# Binding a strand and its neighbouring phenylalanine in a DUF2190 protein

A phenylalanine in a loop is the lone aromatic residue at this site on a DUF2190 domain-containing protein. Nearby runs a strand rich in valine and threonine, whose backbone is available for hydrogen bonding. The binder is a miniprotein of 63 residues. All structures and binding outcomes here come from computation, and none has been measured.

Target sequence: MSKPTKQVVLVTTVKTTGKIVANRFVSFAGKQATATDKVLGATPYDADINEILAVDTIGTVVVEAGGALAVGDEVSPDAQGCAVKTAGSAKAVGIARSTAAGAGDLIQVLMRG

Starting binder: DYENKWRGELYAYDEDGERQKVAEAVFDKHGNLLSYEAYSDDYEIVERRVARAERFLKRVLNQ

Here is the predicted structure of the unmutated complex.
Amino acid sequence: MSKPTKQVVLVTTVKTTGKIVANRFVSFAGKQATATDKVLGATPYDADINEILAVDTIGTVVVEAGGALAVGDEVSPDAQGCAVKTAGSAKAVGIARSTAAGAGDLIQVLMRG
Amino acid sequence: DYENKWRGELYAYDEDGERQKVAEAVFDKHGNLLSYEAYSDDYEIVERRVARAERFLKRVLNQ
């Protein structure tokens, strides 16, 4: 499978406030999420600032990994908005439903919703 | 959020795995439901999906 499947329950729309890279976490502010942002979801689309963007918010979504992940790992955004294993003090935004061998792999994340 | 509101589309999957739109909803900036429109006559699934979305948004936005 060249791209993981998704099963989305809620899609929200947002007006972007920064450049969006496909398959990265998106913040409630409408920009690529970082480790300290509240995450709205992820999107399959690239977008520029001030665009209307559909964000996959609840369900199983597709996200680029920032490192190796195993099924069942809690995940959070890294500084680039990629999914990484949640550090002990960070809040998870979802759970990996597929594996990543390393950074750059696309995975399924079950969003906590 | 065009004016501090969240607009969403809600889906369910049928027996064949096909995604079906069941509702559209609007929430305020705090995640409280303002309105919704049903796209399915299965009102139980519509209400469950809308409630799930509200619960999620309120949880994340109020942390």

In the starting model, the binder's first strand pairs with the target backbone at Val9, Val11 and Thr13. The binder's helix lies against the target's Leu10, Thr57, Ile58 and that phenylalanine, Phe28. Each mutant is made from the best design so far and compared with it.

## 1. Tyr13→Ala

With Tyr13→Ala, the modelled interface deteriorates. This tyrosine in the binder's first strand rests against target Gln7 and hydrogen-bonds to the backbone of target Val8. Alanine has neither ring nor hydroxyl, which probably explains the loss, although the mutant cannot be placed reliably on the target. Tyrosine stays.

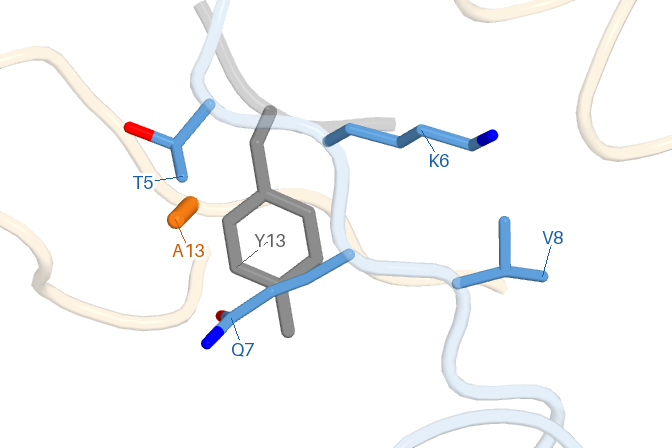
Tyr13→Ala, with the old side chain in gray, the new one in orange, and target Thr5, Lys6, Gln7 and Val8 in blue. Throughout, dashed lines are the polar contacts of just the one model drawn; the text goes by what most predictions agree on, which may be fewer bonds.

## 2. Gln63→Trp

The Gln63→Trp mutant underperforms in silico and is set aside. The binder's terminal glutamine only grazes target Lys38 and Lys91. A bulky ring may suit this charged margin less well than a flexible amide, but the mutant's modelled position is too uncertain to show why.

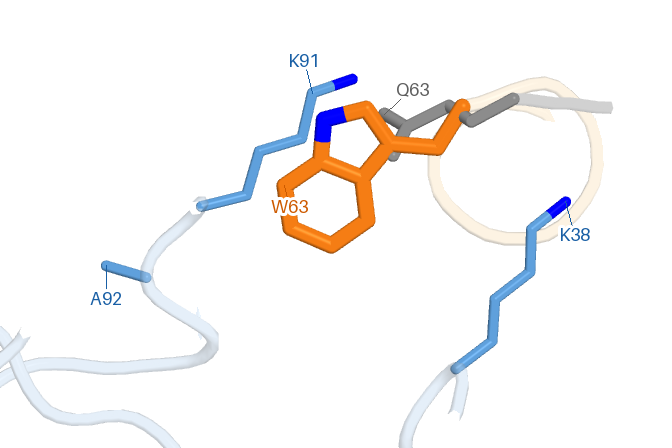
Gln63→Trp beside target Lys38, Lys91 and Ala92.

## 3. Gln63→Tyr

Gln63→Tyr also underperforms in silico, again without a dependable model of the complex. Tyrosine is smaller than tryptophan and carries a hydroxyl, so the shared result suggests that aromatic bulk is unhelpful near target Lys38 and Lys91. The binder keeps its glutamine.

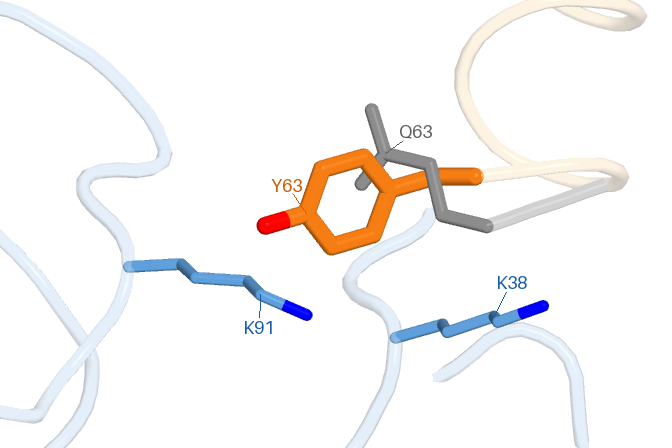
Gln63→Tyr with target Lys38 and Lys91.

## 4. Arg7→Gln

Arg7→Gln leaves the modelled interface about as good as before and is not adopted. Either residue in the binder's first strand pairs with target Thr13 through backbone atoms, a bond that needs no positive charge. Binder Tyr11 loses its packing against target Val9, at no evident cost.

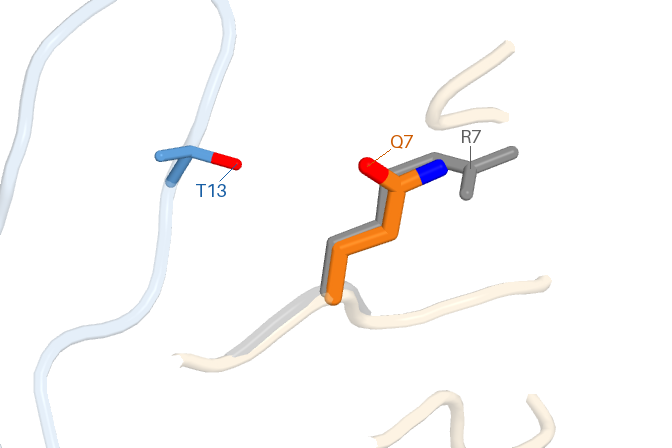
Arg7→Gln next to target Thr13.

## 5. Gly8→Thr/Arg19→Gln

The double mutant Gly8→Thr/Arg19→Gln outperforms the starting design in silico, and both changes are carried forward. In the binder's first strand, glycine scarcely reaches the target, whereas threonine fits against target Leu10 and Thr12. In the second strand, Gln19 hydrogen-bonds to the backbone of target Val8, which arginine only brushed.

Binder Tyr2 also gains contact with target Thr13, and binder Phe56 with target Phe28, although binder Arg59 comes close to the similarly charged target Arg112. This comparison alone cannot divide the credit between the changes.

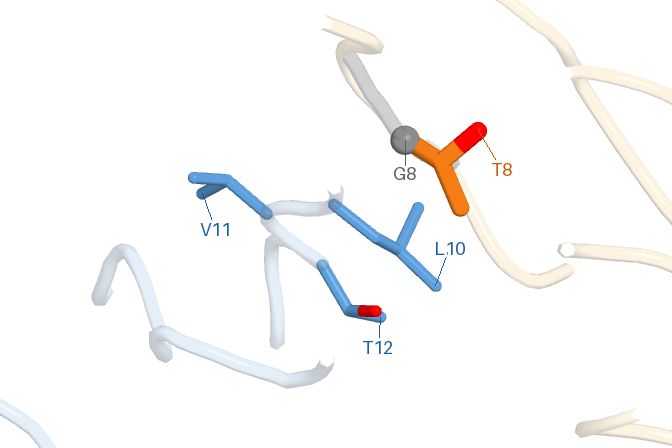
Gly8→Thr with target Leu10, Val11 and Thr12.

## 6. Tyr11→Phe

Tyr11→Phe makes no appreciable difference in silico. Both rings lie against target Val9 and Val11, and the backbone bond to Val9 persists, so the hydroxyl appears dispensable. Binder Arg59 no longer sits close to target Arg112, but no benefit follows. Tyrosine is retained.

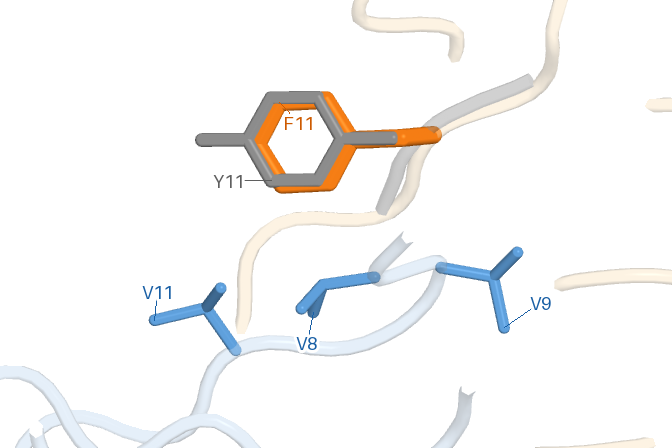
Tyr11→Phe alongside target Val8, Val9 and Val11.

## 7. Val60→Ala

The modelled interface improves with Val60→Ala, giving a new best design so far. Valine in the binder's helix presses against target Phe28 and Lys38. Alanine keeps the Phe28 contact and a backbone hydrogen bond to Lys38, but no longer packs against the lysine.

Elsewhere, hydrogen bonds disappear between binder Arg59 and target Arg112, and from binder Leu61 and Gln63 to target Lys38. These losses do not explain a gain; perhaps the smaller residue, which favors helices, lets this segment settle more comfortably.

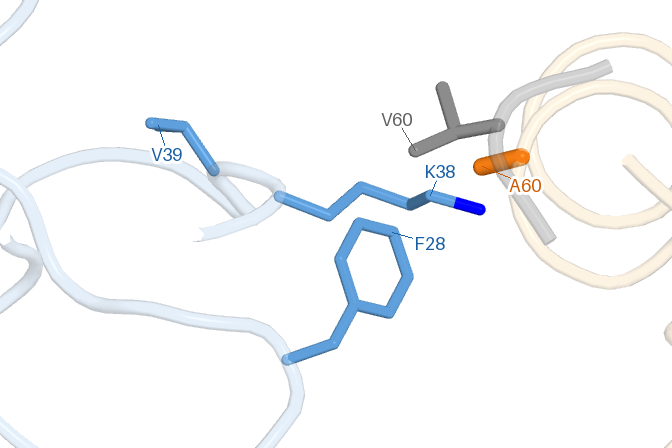
Val60→Ala near target Phe28, Lys38 and Val39.

## 8. Arg7→Tyr

Arg7→Tyr outperforms the best design so far in silico and is kept. The backbone bond to target Thr13 is the same, so the contacts offer no explanation. Tyrosine favors strands more than arginine or glutamine does, which might be why it helps where glutamine is neutral.

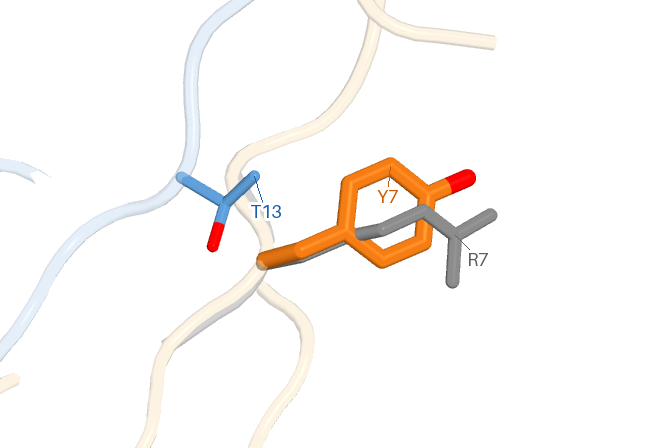
Arg7→Tyr beside target Thr13.

## 9. Thr8→Val

After Thr8→Val, the modelled interface deteriorates. Valine has nearly the shape of threonine and meets the same target residues, Leu10 and Thr12. The hydroxyl may suit the partly polar surroundings of Thr12 better than a methyl, though the contacts do not reveal the difference. Threonine stays.

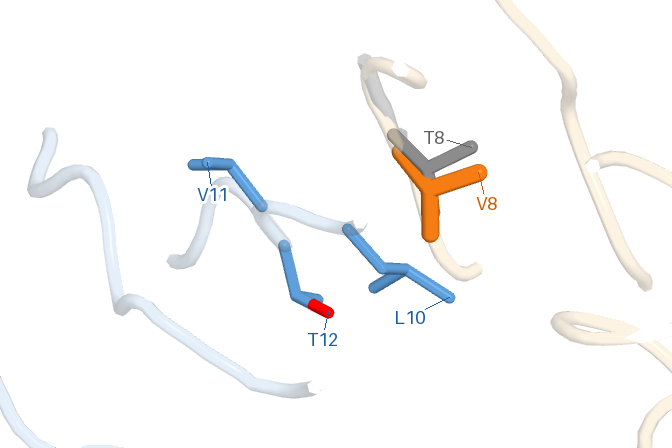
Thr8→Val with target Leu10, Val11 and Thr12.

## 10. Phe56→Asn

The Phe56→Asn mutant underperforms severely in silico and is discarded. From the binder's helix, phenylalanine spans target Phe28, Thr57, Ile58 and Gly113. A short polar amide presumably cannot cover this largely nonpolar patch, and no trustworthy bound arrangement emerges for the mutant.

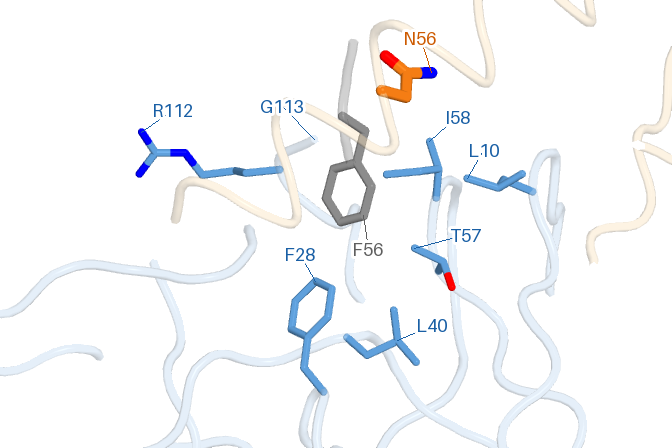
Phe56→Asn among target residues including Phe28, Thr57, Ile58 and Gly113.

## 11. Glu9→Ala

The modelled interface holds steady with Glu9→Ala. This position in the binder's first strand bonds to target Val11 backbone to backbone, which alanine does equally well. The carboxylate seems to add little, but removing it brings no advantage, so glutamate remains.

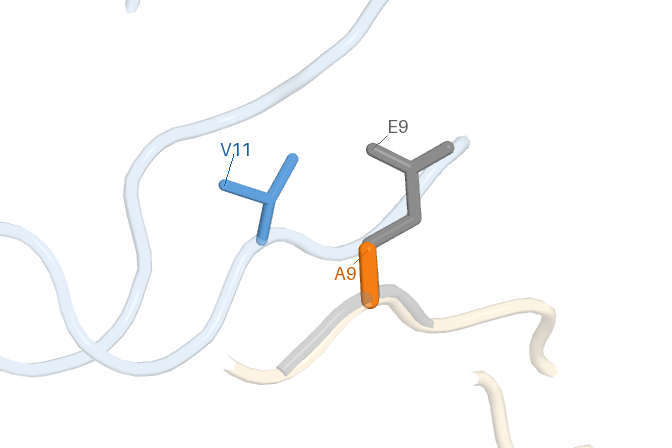
Glu9→Ala next to target Val11.

## 12. Thr8→Gly

Reverting the binder with Thr8→Gly makes the modelled interface deteriorate. Packing against target Leu10 and Thr12 dwindles to a light touch, and binder Trp6 trades target Thr12 for Leu40. Because binder Gln19 is still present, this mutant isolates a contribution from threonine, which is retained.

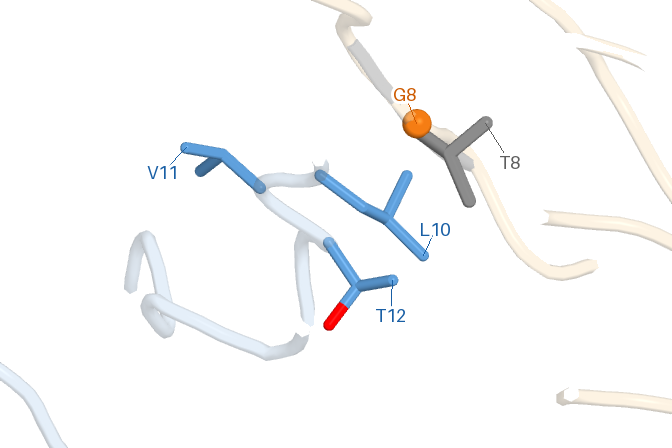
Thr8→Gly beside target Leu10, Val11 and Thr12.

## 13. Arg52→Met

Arg52→Met improves the modelled interface and joins the best design so far. Arginine in the binder's helix leans on target Ile58; methionine keeps that contact and also reaches target Val9. A flexible, uncharged chain plausibly suits these aliphatic neighbours better than one whose charged tip prefers water.

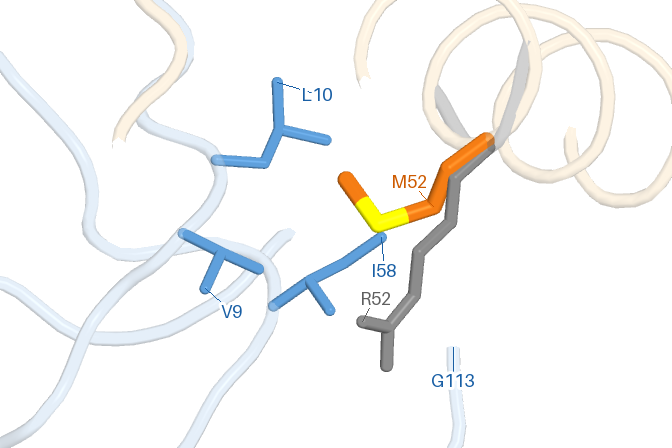
Arg52→Met with target Val9, Leu10, Ile58 and Gly113.

## 14. Glu9→Gly

In silico, Glu9→Gly roughly matches the best design so far and is not taken up. The backbone bond to target Val11 survives without any side chain. Binder Gln19 regains its bond to the backbone of target Val8, while binder Tyr2 and Trp6 lose contact with target Val14. As with alanine, the backbone appears to do the work here.

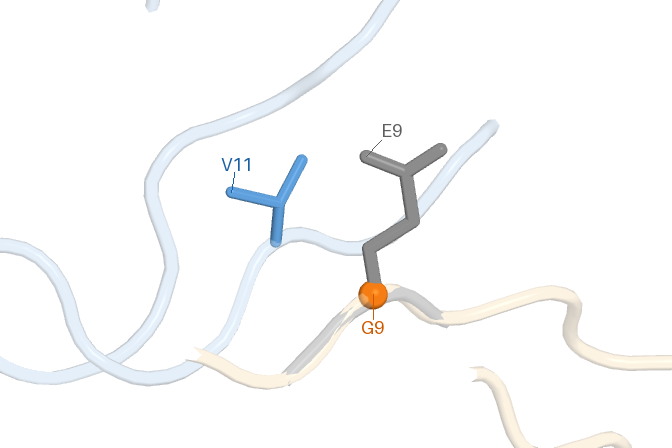
Glu9→Gly beside target Val11.

## 15. Thr8→Gly

Thr8→Gly, now in the binder carrying Met52, underperforms by a wide margin in silico. Glycine again leaves target Leu10 and Thr12 almost untouched. Binder Trp6 picks up target Leu40, but binder Tyr2 comes away from target Thr13, Val14 and Lys15. This wider loosening may explain the heavier penalty, and threonine stays.

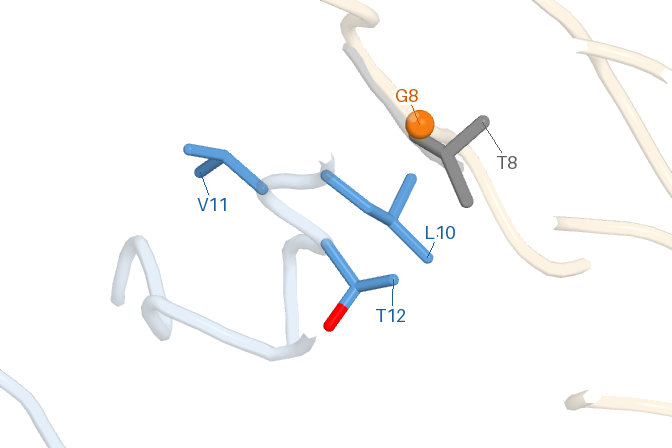
Thr8→Gly near target Leu10, Val11 and Thr12.

## 16. Trp6→Phe

The modelled interface deteriorates with Trp6→Phe. Early in the binder's first strand, tryptophan bridges target Thr12, Val14 and Phe28, whereas the smaller ring misses Val14. Binder Leu57 gains contact with target Phe28, apparently without compensating. The breadth of the indole seems useful, and tryptophan is kept.

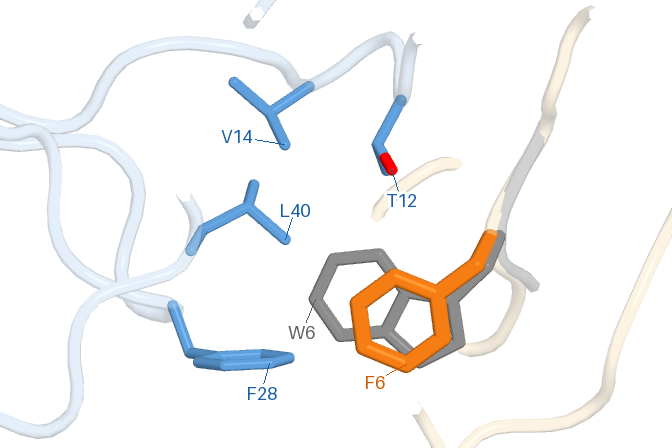
Trp6→Phe among target Thr12, Val14, Phe28 and Leu40.

## 17. Tyr2→Val

Tyr2→Val performs about equally in silico, so tyrosine remains. In the binder's opening loop, valine retains target Val14 and Ile52 but gives up Thr13 and Lys15, and binder Trp6 loses target Val14. A new backbone bond between binder Asp1 and target Lys15 may offset the reduced packing.

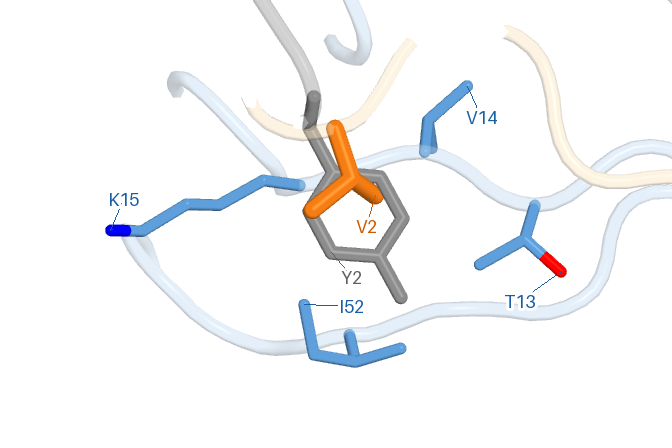
Tyr2→Val with target Thr13, Val14, Lys15 and Ile52.

## 18. Leu61→Ile

The Leu61→Ile mutant underperforms in silico and is dropped. Both isomers touch target Phe28 from the binder's helix, so the contacts leave the result unexplained. Isoleucine branches closer to the backbone and may fit the helix less easily.

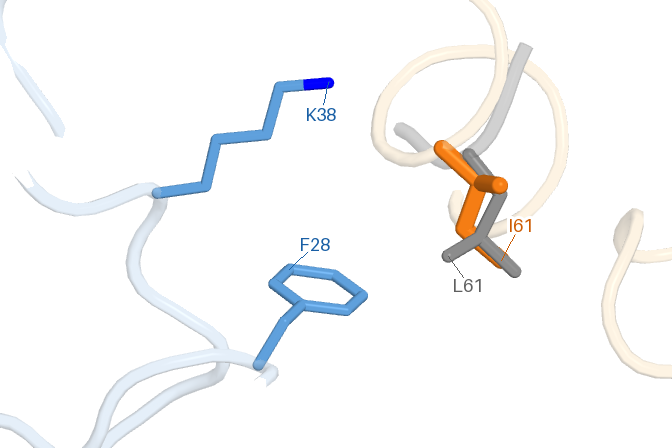
Leu61→Ile near target Phe28 and Lys38.

## The resulting design and what the target favors

The best design overall carries Arg7→Tyr/Gly8→Thr/Arg19→Gln/Arg52→Met/Val60→Ala. It far outperforms the starting binder in silico, and its interface is predicted with confidence.

Final binder: DYENKWYTELYAYDEDGEQQKVAEAVFDKHGNLLSYEAYSDDYEIVERRVAMAERFLKRALNQ

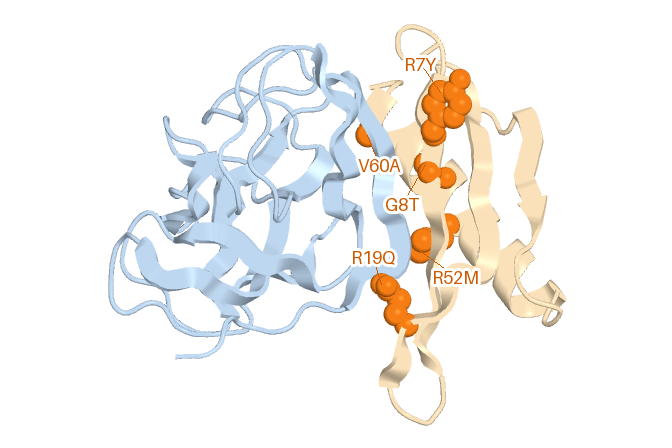
The whole final complex, with the target in pale blue, the binder in pale orange and the side chains that differ from the start as orange spheres.

The predictions favor a binder strand that pairs with the backbone of target Val9, Val11 and Thr13 and adds well-fitted side chains. On the binder, these are a broad tryptophan at position 6, threonine at 8 against target Leu10 and Thr12, and tyrosine at 13 for both packing and hydrogen bonding. Tyrosine is also preferred at 7, for reasons the contacts do not show. Other binder positions are more tolerant: 2 accepts valine, 9 alanine or glycine, and 11 phenylalanine.

Along the binder's helix, the models favor a nonpolar face, with methionine at 52 against target Val9 and Ile58, and phenylalanine at 56, a small alanine at 60 and leucine at 61 around target Phe28. The changes most to avoid for predicted binding are a small polar residue at binder position 56 and glycine at 8. Valine at 8, phenylalanine at 6, alanine at 13, isoleucine at 61 and a large aromatic residue at 63 are also disfavored.